A nanobody against a sigma-70 region 4 domain protein

The target is an RNA polymerase sigma-70 region 4 domain-containing protein from Frigoriglobus tundricola, possibly just one domain of it: MSARNPAALLESLLEQLPSDVRRVLVRTNGLDGRPPAGLKDVARECKMSQGHVRALIAAGEELLTDVVRLLSRQRERL

The starting binder is a 114-residue nanobody: QVQLVESGGGLVQAEGSLRLSCLVSGDISRIVLMGWYRQAPGKQREFVARIYASGVPVYADSVRGRFTISKDNSKKTLYLQMGSLQPEDTAVYYCRLLATGDYWGQGTQVTVSS

Predicted complex (target, then binder):
Amino acid sequence: MSARNPAALLESLLEQLPSDVRRVLVRTNGLDGRPPAGLKDVARECKMSQGHVRALIAAGEELLTDVVRLLSRQRERL
Amino acid sequence: QVQLVESGGGLVQAEGSLRLSCLVSGDISRIVLMGWYRQAPGKQREFVARIYASGVPVYADSVRGRFTISKDNSKKTLYLQMGSLQPEDTAVYYCRLLATGDYWGQGTQVTVSS
């Protein structure tokens, strides 16, 4: 049950996201057991504009990338 | 209603410094990130720097080491300290807030003369 498991690592990273970002990523990628939802459907479900949903998806992907880079740097130090 | 107002732009000589400010008015709950983008004439708008709600900053490679992004939550203000400015930094600089929506300021002109 460690961060070595890809699924557990993903869950840990998702929990570090702001809740609006996590909700949108989970729904667009089907990570809650429902099929992936399209941009229009996610926007409707979350009461957001499609532009806002698109911005949250992009921010989530950027944030996950930045978090992985930060964790990699910390593991390399001393 | 959320509004972003940039200030601090202007004309500066190469190797000079400027500090941009972005005052946020309105509801700032649920901030995901704030950032600076820029657009030079004839070019697409490009990312400069962002700061997450946690305070973690990220920079474009072209500005790393020369620019510093910071925020003051009590003043609802985002800053960009720009040092070692070069003519290539000439652009309109835009403040961005991603929170309960995706908000952008009107931009402030920065011109760096050689």
């Amino acid at each position: 049950m460690s961060a070595r498991n890809p699924a557990a690592l993903l869950e840990s990273l998702l929990e570090q996201l702001p809740s609006d970002v996590r909700r949108v990523l989970v729904r667009t990628n089907g990570l809650d057991g429902r099929p992936p939802a399209g941009l229009k459907d996610v926007a409707r479900e979350c009461k957001m504009s499609q532009g806002h949903v698109r911005a949250l998806i992009a921010a989530g992907e950027e944030l996950l990338t930045d978090v992985v880079r930060l964790l990699s740097r910390q593991r390399e130090r001393l | 209603q959320v509004q972003l107002v940039e200030s601090g732009g202007g004309l500066v000589q190469a190797e000079g410094s400027l500090r941009l400010s972005c005052l946020v008015s309105g509801d700032i709950s649920r901030i995901v990130l704030m950032g600076w983008y820029r657009q030079a004439p004839g070019k697409q708008r490009e990312f400069v720097a962002r700061i997450y709600a946690s305070g973690v900053p990220v920079y474009a490679d072209s500005v790393r080491g020369r620019f510093t992004i910071s925020k003051d939550n009590s003043k609802k203000t985002l800053y960009l300290q720009m040092g070692s400015l070069q003519p290539e930094d000439t652009a309109v600089y835009y403040c961005r807030l991603l929170a309960t929506g995706d908000y952008w300021g009107q931009g402030t002109q920065v011109t760096v003369s050689s």

Residues are numbered sequentially along each chain, not by an antibody scheme. Every structure and effect described here comes from computational prediction rather than measurement.

The site is largely helical. Binder CDR3 lies against target H52, A55 and L56, while CDR2 meets L63 and the acidic E62 and D66. In CDR1, V32 rests on target P18 and V21, and R30 forms a salt bridge with target D20. Each round tests a mutation against the reference, the best design so far, which is initially the starting binder.

In the first round, the G101N change is predicted to hurt binding. This CDR3 glycine only grazes target H52, and with asparagine the model cannot place the binder reliably. The loop may have little room for a side chain here.

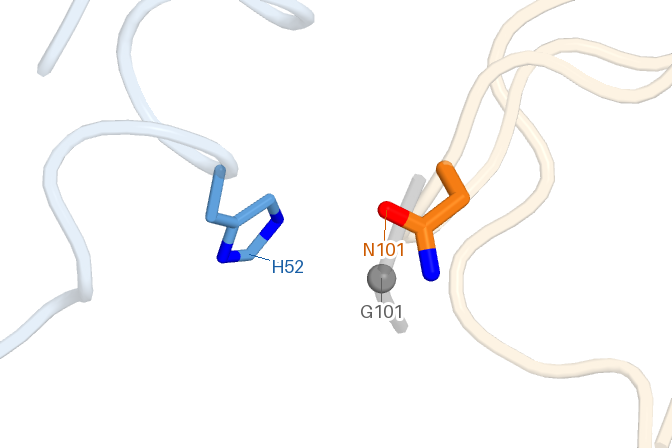
G101N near target H52, with the old side chain in gray, the new one in orange and target residues in blue. These views use one predicted model apiece and draw its polar contacts as dashes; some don't hold up in repeat predictions, and the text doesn't count them.

Assuming the binder acquires Y52F, the complex is expected to be less stable. Y52, in CDR2, lies against target L63 and D66 and hydrogen-bonds to D66 and the L63 backbone. Phenylalanine keeps the ring but yields no dependable pose, suggesting that the hydroxyl matters.

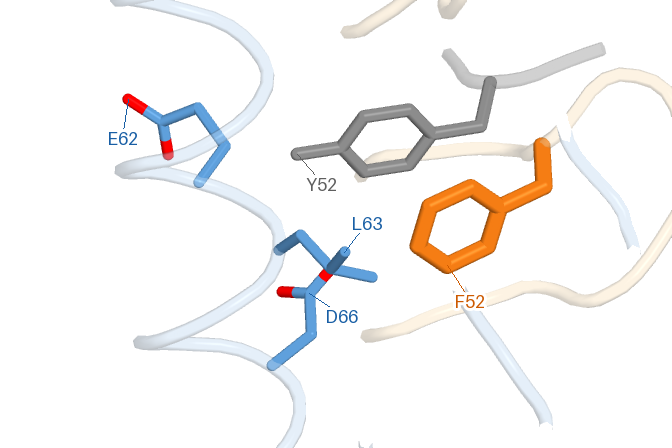
Y52F with target E62, L63 and D66.

For Y52R, the model's output is impaired binding. Arginine could in principle pair with target D66, but no convincing complex emerges. A flexible, charged chain is probably a poor substitute for a ring against target L63.

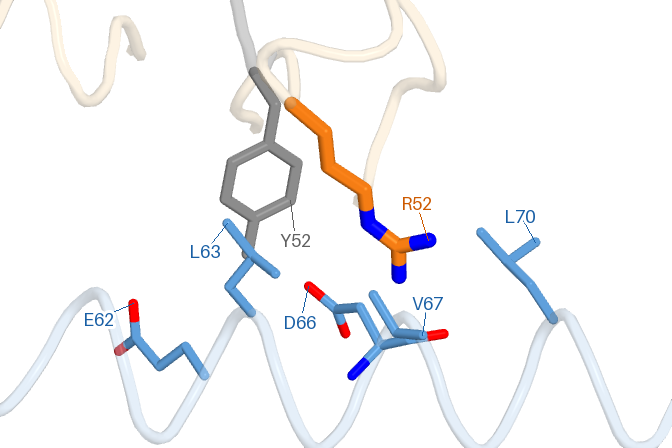
Y52R laid onto the reference pose, near target L63 and D66.

In terms of predicted binding, Y52E makes the binder inferior to the reference. The pose is again uncertain. Glutamate removes the ring and brings negative charge toward target E62 and D66, which would plausibly repel it.

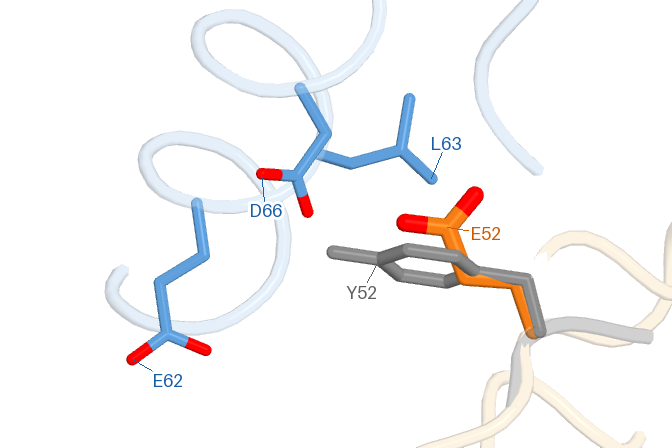
Y52E laid onto the reference pose, with target E62, L63 and D66.

The R50N change is computed to weaken binding. R50, in CDR2, rests on target E62 and forms salt bridges with E62 and D66. Short, neutral asparagine cannot supply that charge pairing, which may be why its pose is unresolved.

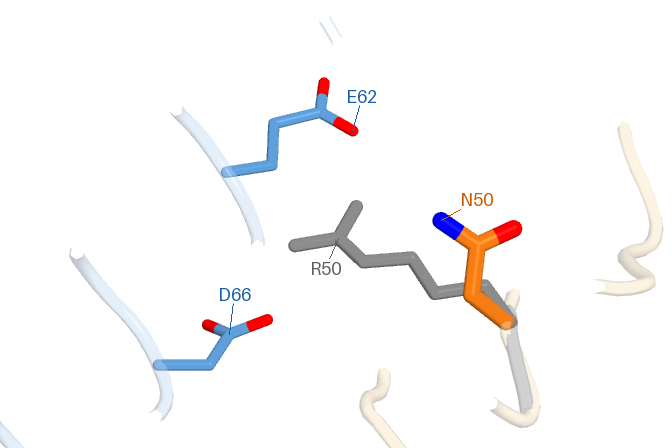
R50N laid onto the reference pose, with target E62 and D66.

With V58N, the modelled complex is less stable. The CDR2 valine sits against target D66, whereas asparagine gives no trustworthy pose. Even beside an acidic residue, a compact nonpolar shape seems to count for more than a polar group.

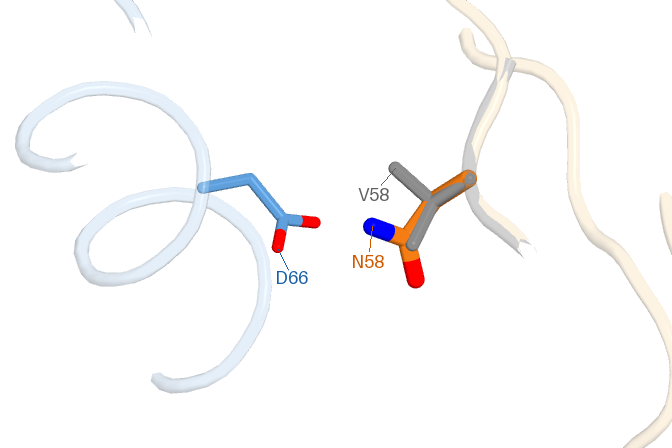
V58N laid onto the reference pose, beside target D66.

The prediction for R96L is poorer binding. R96, at the base of CDR3, only brushes target A55, yet leucine leaves the binder without a reliable placement. So faint a contact does not explain the result, though positive charge may help near this acidic site.

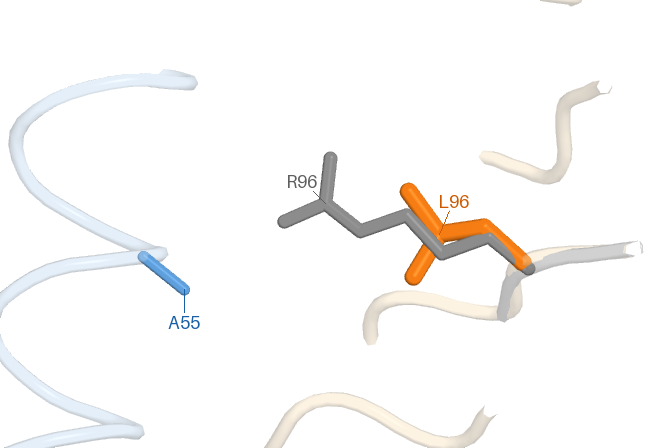
R96L laid onto the reference pose, near target A55.

In predicted binding, T100D makes the binder superior to the reference, and it is carried forward. The CDR3 threonine hardly reaches target H52, but aspartate settles against it, perhaps because a carboxylate suits the polar, sometimes positive histidine ring.

The pose also shifts. Binder V32 and L33 gain contact with target A59, and framework F47 with target R69. Meanwhile V32 leaves target P18, L98 leaves target L56, and the A99 backbone loses its hydrogen bond to H52. The benefit may lie in this whole rearrangement.

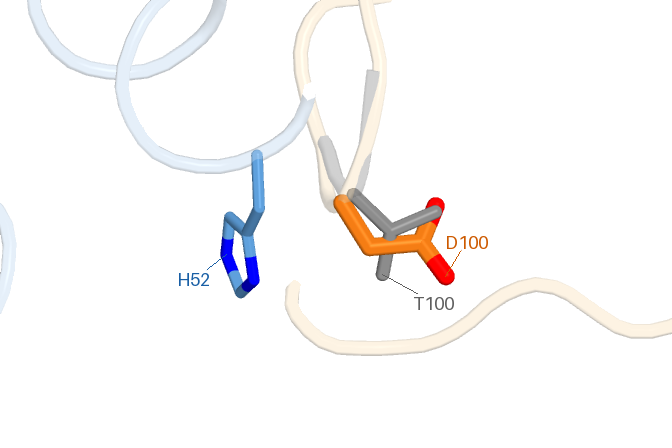
T100D beside target H52, with the old binder laid onto the new pose.

The S54G change is predicted to help binding, and it joins T100D in the reference. The CDR2 serine has no lasting target contact, whereas glycine makes a backbone-to-backbone hydrogen bond with target Q16. Binder V56 now leans on Q16 too. Glycine's small size and flexibility probably let the loop approach more closely.

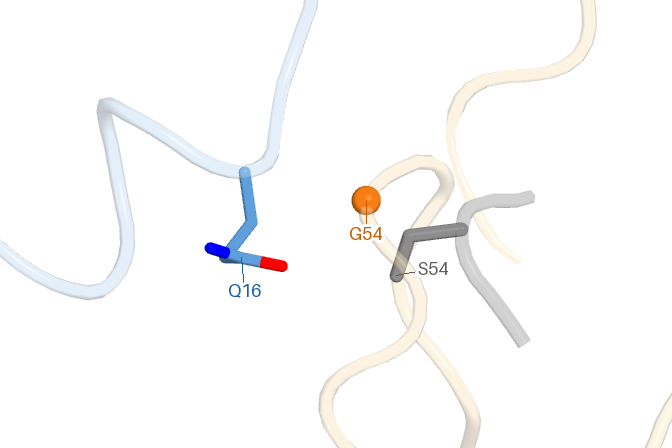
S54G beside target Q16.

If the binder then acquires G54I, the complex is expected to be less stable. Isoleucine loses the bond to target Q16 and finds no steady replacement. The pose moves, restoring some starting contacts but pulling binder L33 off target A59 and F47 off target R69. Like serine, isoleucine seems to obstruct the approach that glycine allows.

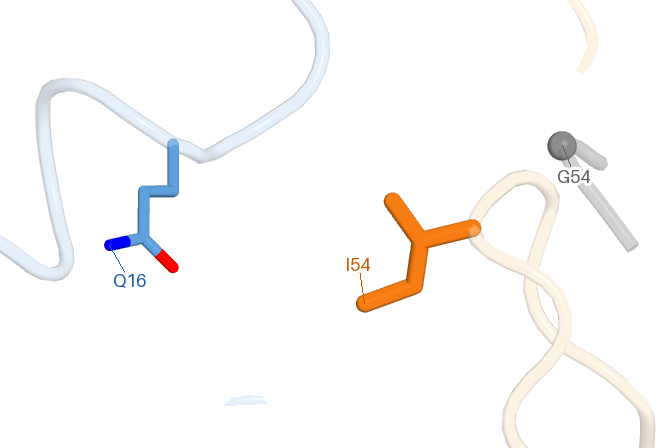
G54I beside target Q16.

For V56E, the model indicates impaired binding. Valine and glutamate at this CDR2 position each lie against target Q16 and hydrogen-bond to it through the backbone, and the variant even adds a bond from binder Y37 to target E62. The contacts do not account for the decline.

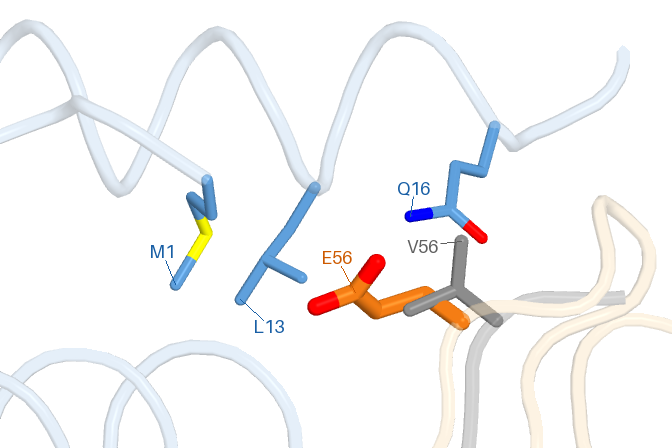
V56E with target M1, L13 and Q16.

In predicted binding, Y52D leaves the binder far inferior to the reference. By this round, Y52 nestles among target L13, Q16, L17 and L63 while hydrogen-bonding to D66. Aspartate holds none of these contacts, and the shifted pose also separates binder F47 from target R69 and V56 from Q16. A short acid appears ill suited to a leucine-rich patch bordered by another acid.

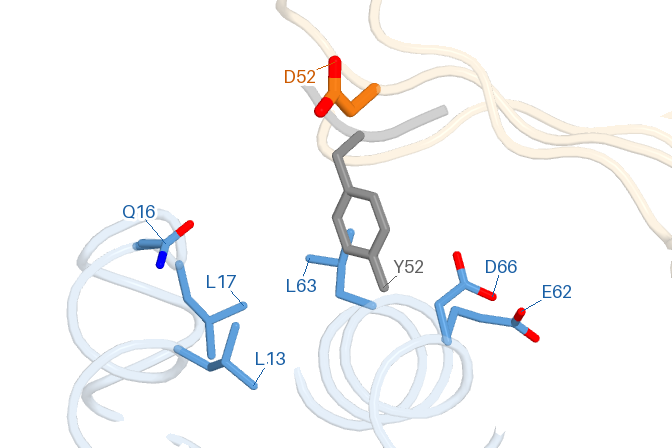
Y52D with target L13, Q16, L17, L63 and D66.

The D100Y change is computed to hurt binding severely. Tyrosine contacts target H52 as aspartate does, but binder L33 loses target A59, while Y52 gains packing on D66. These modest changes hardly explain so large a drop. Since aspartate outperforms threonine and tyrosine, its charge may be what counts.

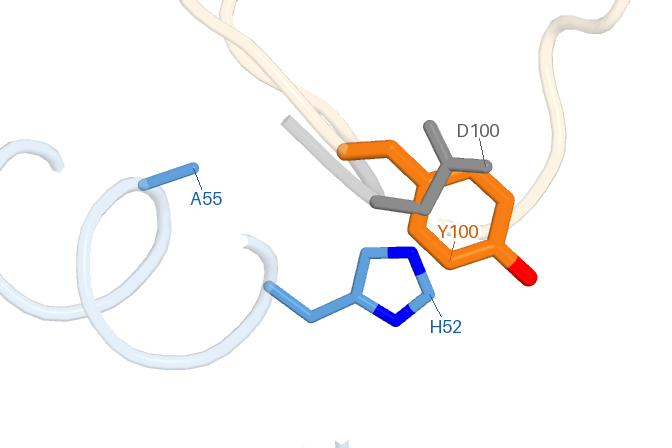
D100Y with target H52 and A55.

When Y52R is tried again on the current reference, the predicted complex is much less stable. Tyrosine's contacts with the target leucines, Q16 and D66 give way to an undetermined pose. Charge complementary to D66 again seems unable to replace the ring.

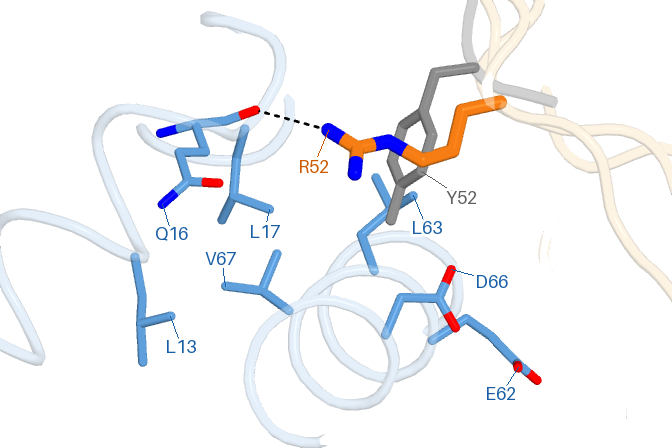
Y52R with target L13, Q16, L17, L63 and D66.

The model's output for A99G is improved binding, so the reference now carries S54G, A99G and T100D. Alanine and glycine at this CDR3 position only skim target H52, A55 and L56. The differences lie elsewhere: binder Y52 gains packing on target D66, the Y59 backbone hydrogen-bonds to target R73, and R30 loses its salt bridge with target D20. A more flexible loop may let the binder seat itself better.

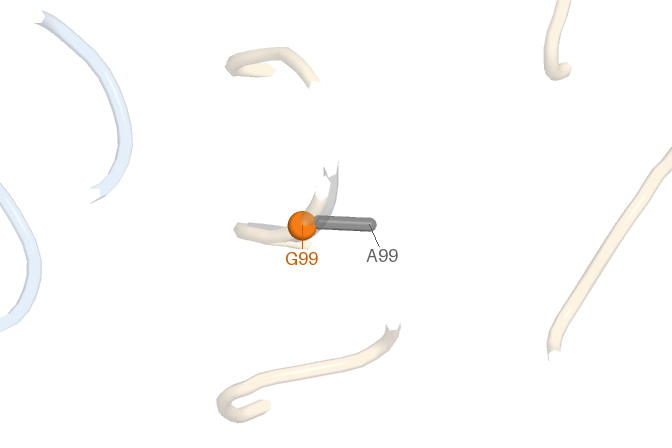
A99G, with no target residue close enough to be drawn.

In terms of modelled binding, V58L puts the binder far below the reference. Valine rests on target D66, but leucine, just one carbon larger, yields no credible pose. Together with V58N, this suggests that the position needs valine's particular shape as well as its nonpolar character.

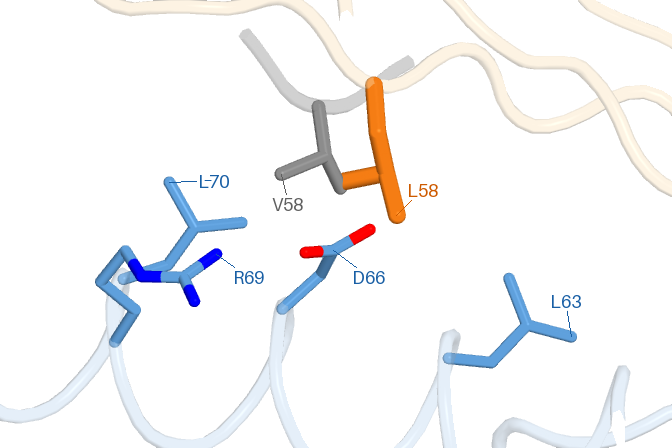
V58L with target L63, D66, R69 and L70.

The G101S change is predicted to weaken binding sharply. Glycine lightly touches target G51 and A55, and serine only A55. Binder R30 regains target D20 and Y37 bonds to target E62, but V32 leaves target L17, L33 leaves A59, and Y59 loses its bond to R73. As with asparagine, adding a side chain may disturb how CDR3 sits.

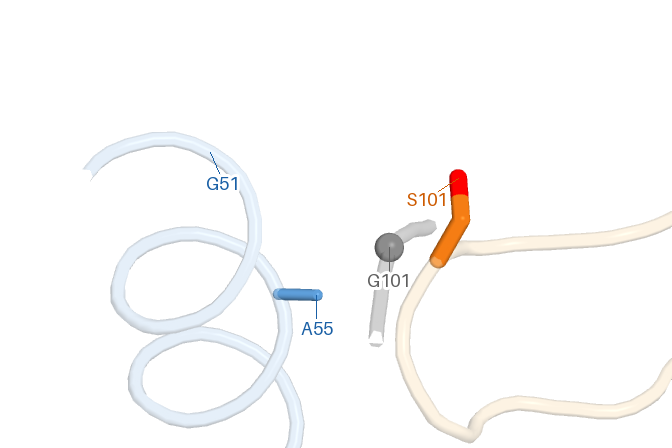
G101S with target G51 and A55.

Should the binder acquire Y52L, the complex is expected to be less stable. Tyrosine contacts target Q16, L17, L63 and D66, while leucine keeps only L63 and cannot hydrogen-bond to D66. The pose shifts, costing binder G54 its bond to Q16 and V32 and F47 their holds on target L17 and R69. Hydrophobicity alone appears insufficient.

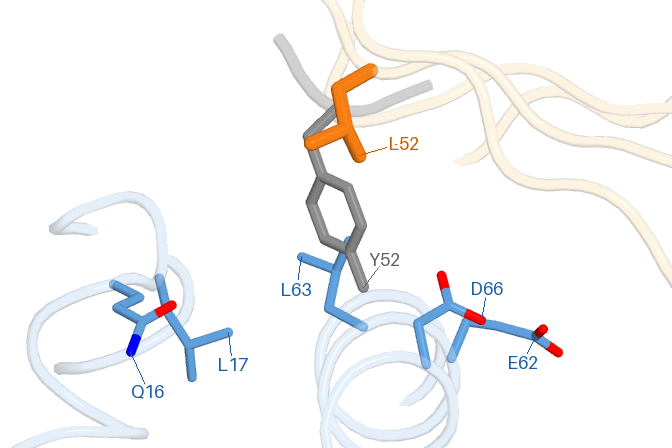
Y52L with target Q16, L17, L63 and D66.

For L98F, the prediction is greatly impaired binding. The CDR3 leucine lies across target A55, A58 and A59, and phenylalanine loses A55. Although binder R30 recovers target D20, Y52 parts from target Q16 and L17, and G54 loses its bond to Q16. The larger ring may fit this alanine surface badly enough to unsettle CDR2.

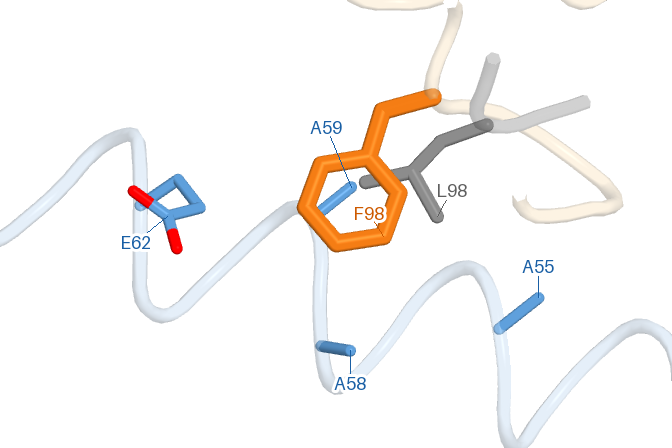
L98F with target A55, A58 and A59.

The best design overall carries S54G, A99G and T100D. It is predicted to bind far better than the starting nanobody, with moderate confidence in the modelled interface.

Its sequence is: QVQLVESGGGLVQAEGSLRLSCLVSGDISRIVLMGWYRQAPGKQREFVARIYAGGVPVYADSVRGRFTISKDNSKKTLYLQMGSLQPEDTAVYYCRLLGDGDYWGQGTQVTVSS

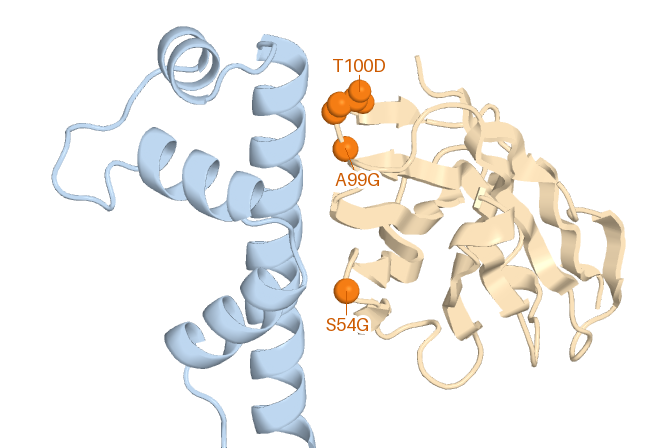
The final complex, with the target in pale blue, the binder in pale orange and side chains that differ from the start as orange spheres.

For this target, the predictions favor an interface centered on CDR2. Binder position 52 does best with tyrosine, which offers a ring to target Q16, L17 and L63 and a hydroxyl to D66. Arginines at binder positions 50 and 96 suit the acidic patch, with R50 pairing with target E62 and D66, and R96 with E62. Glycine at 54 and valine at 56 engage target Q16, and valine at 58 fits against D66.

In CDR3, the predictions favor leucine at 98 over the target alanines, aspartate at 100 against target H52, and glycines at 99 and 101. Binder V32, L33, F47, Y59 and D61 add contacts around the edge, including a salt bridge from D61 to target R73, but these positions are untested. So is binder R64, whose charge lies close to the like-charged target R73 and R77.

The predictions argue against replacing Y52 or either of the tested arginines, adding side chains at 54 or 101, putting acids at 52 or 56, and adding bulk at 58, 98 or 100.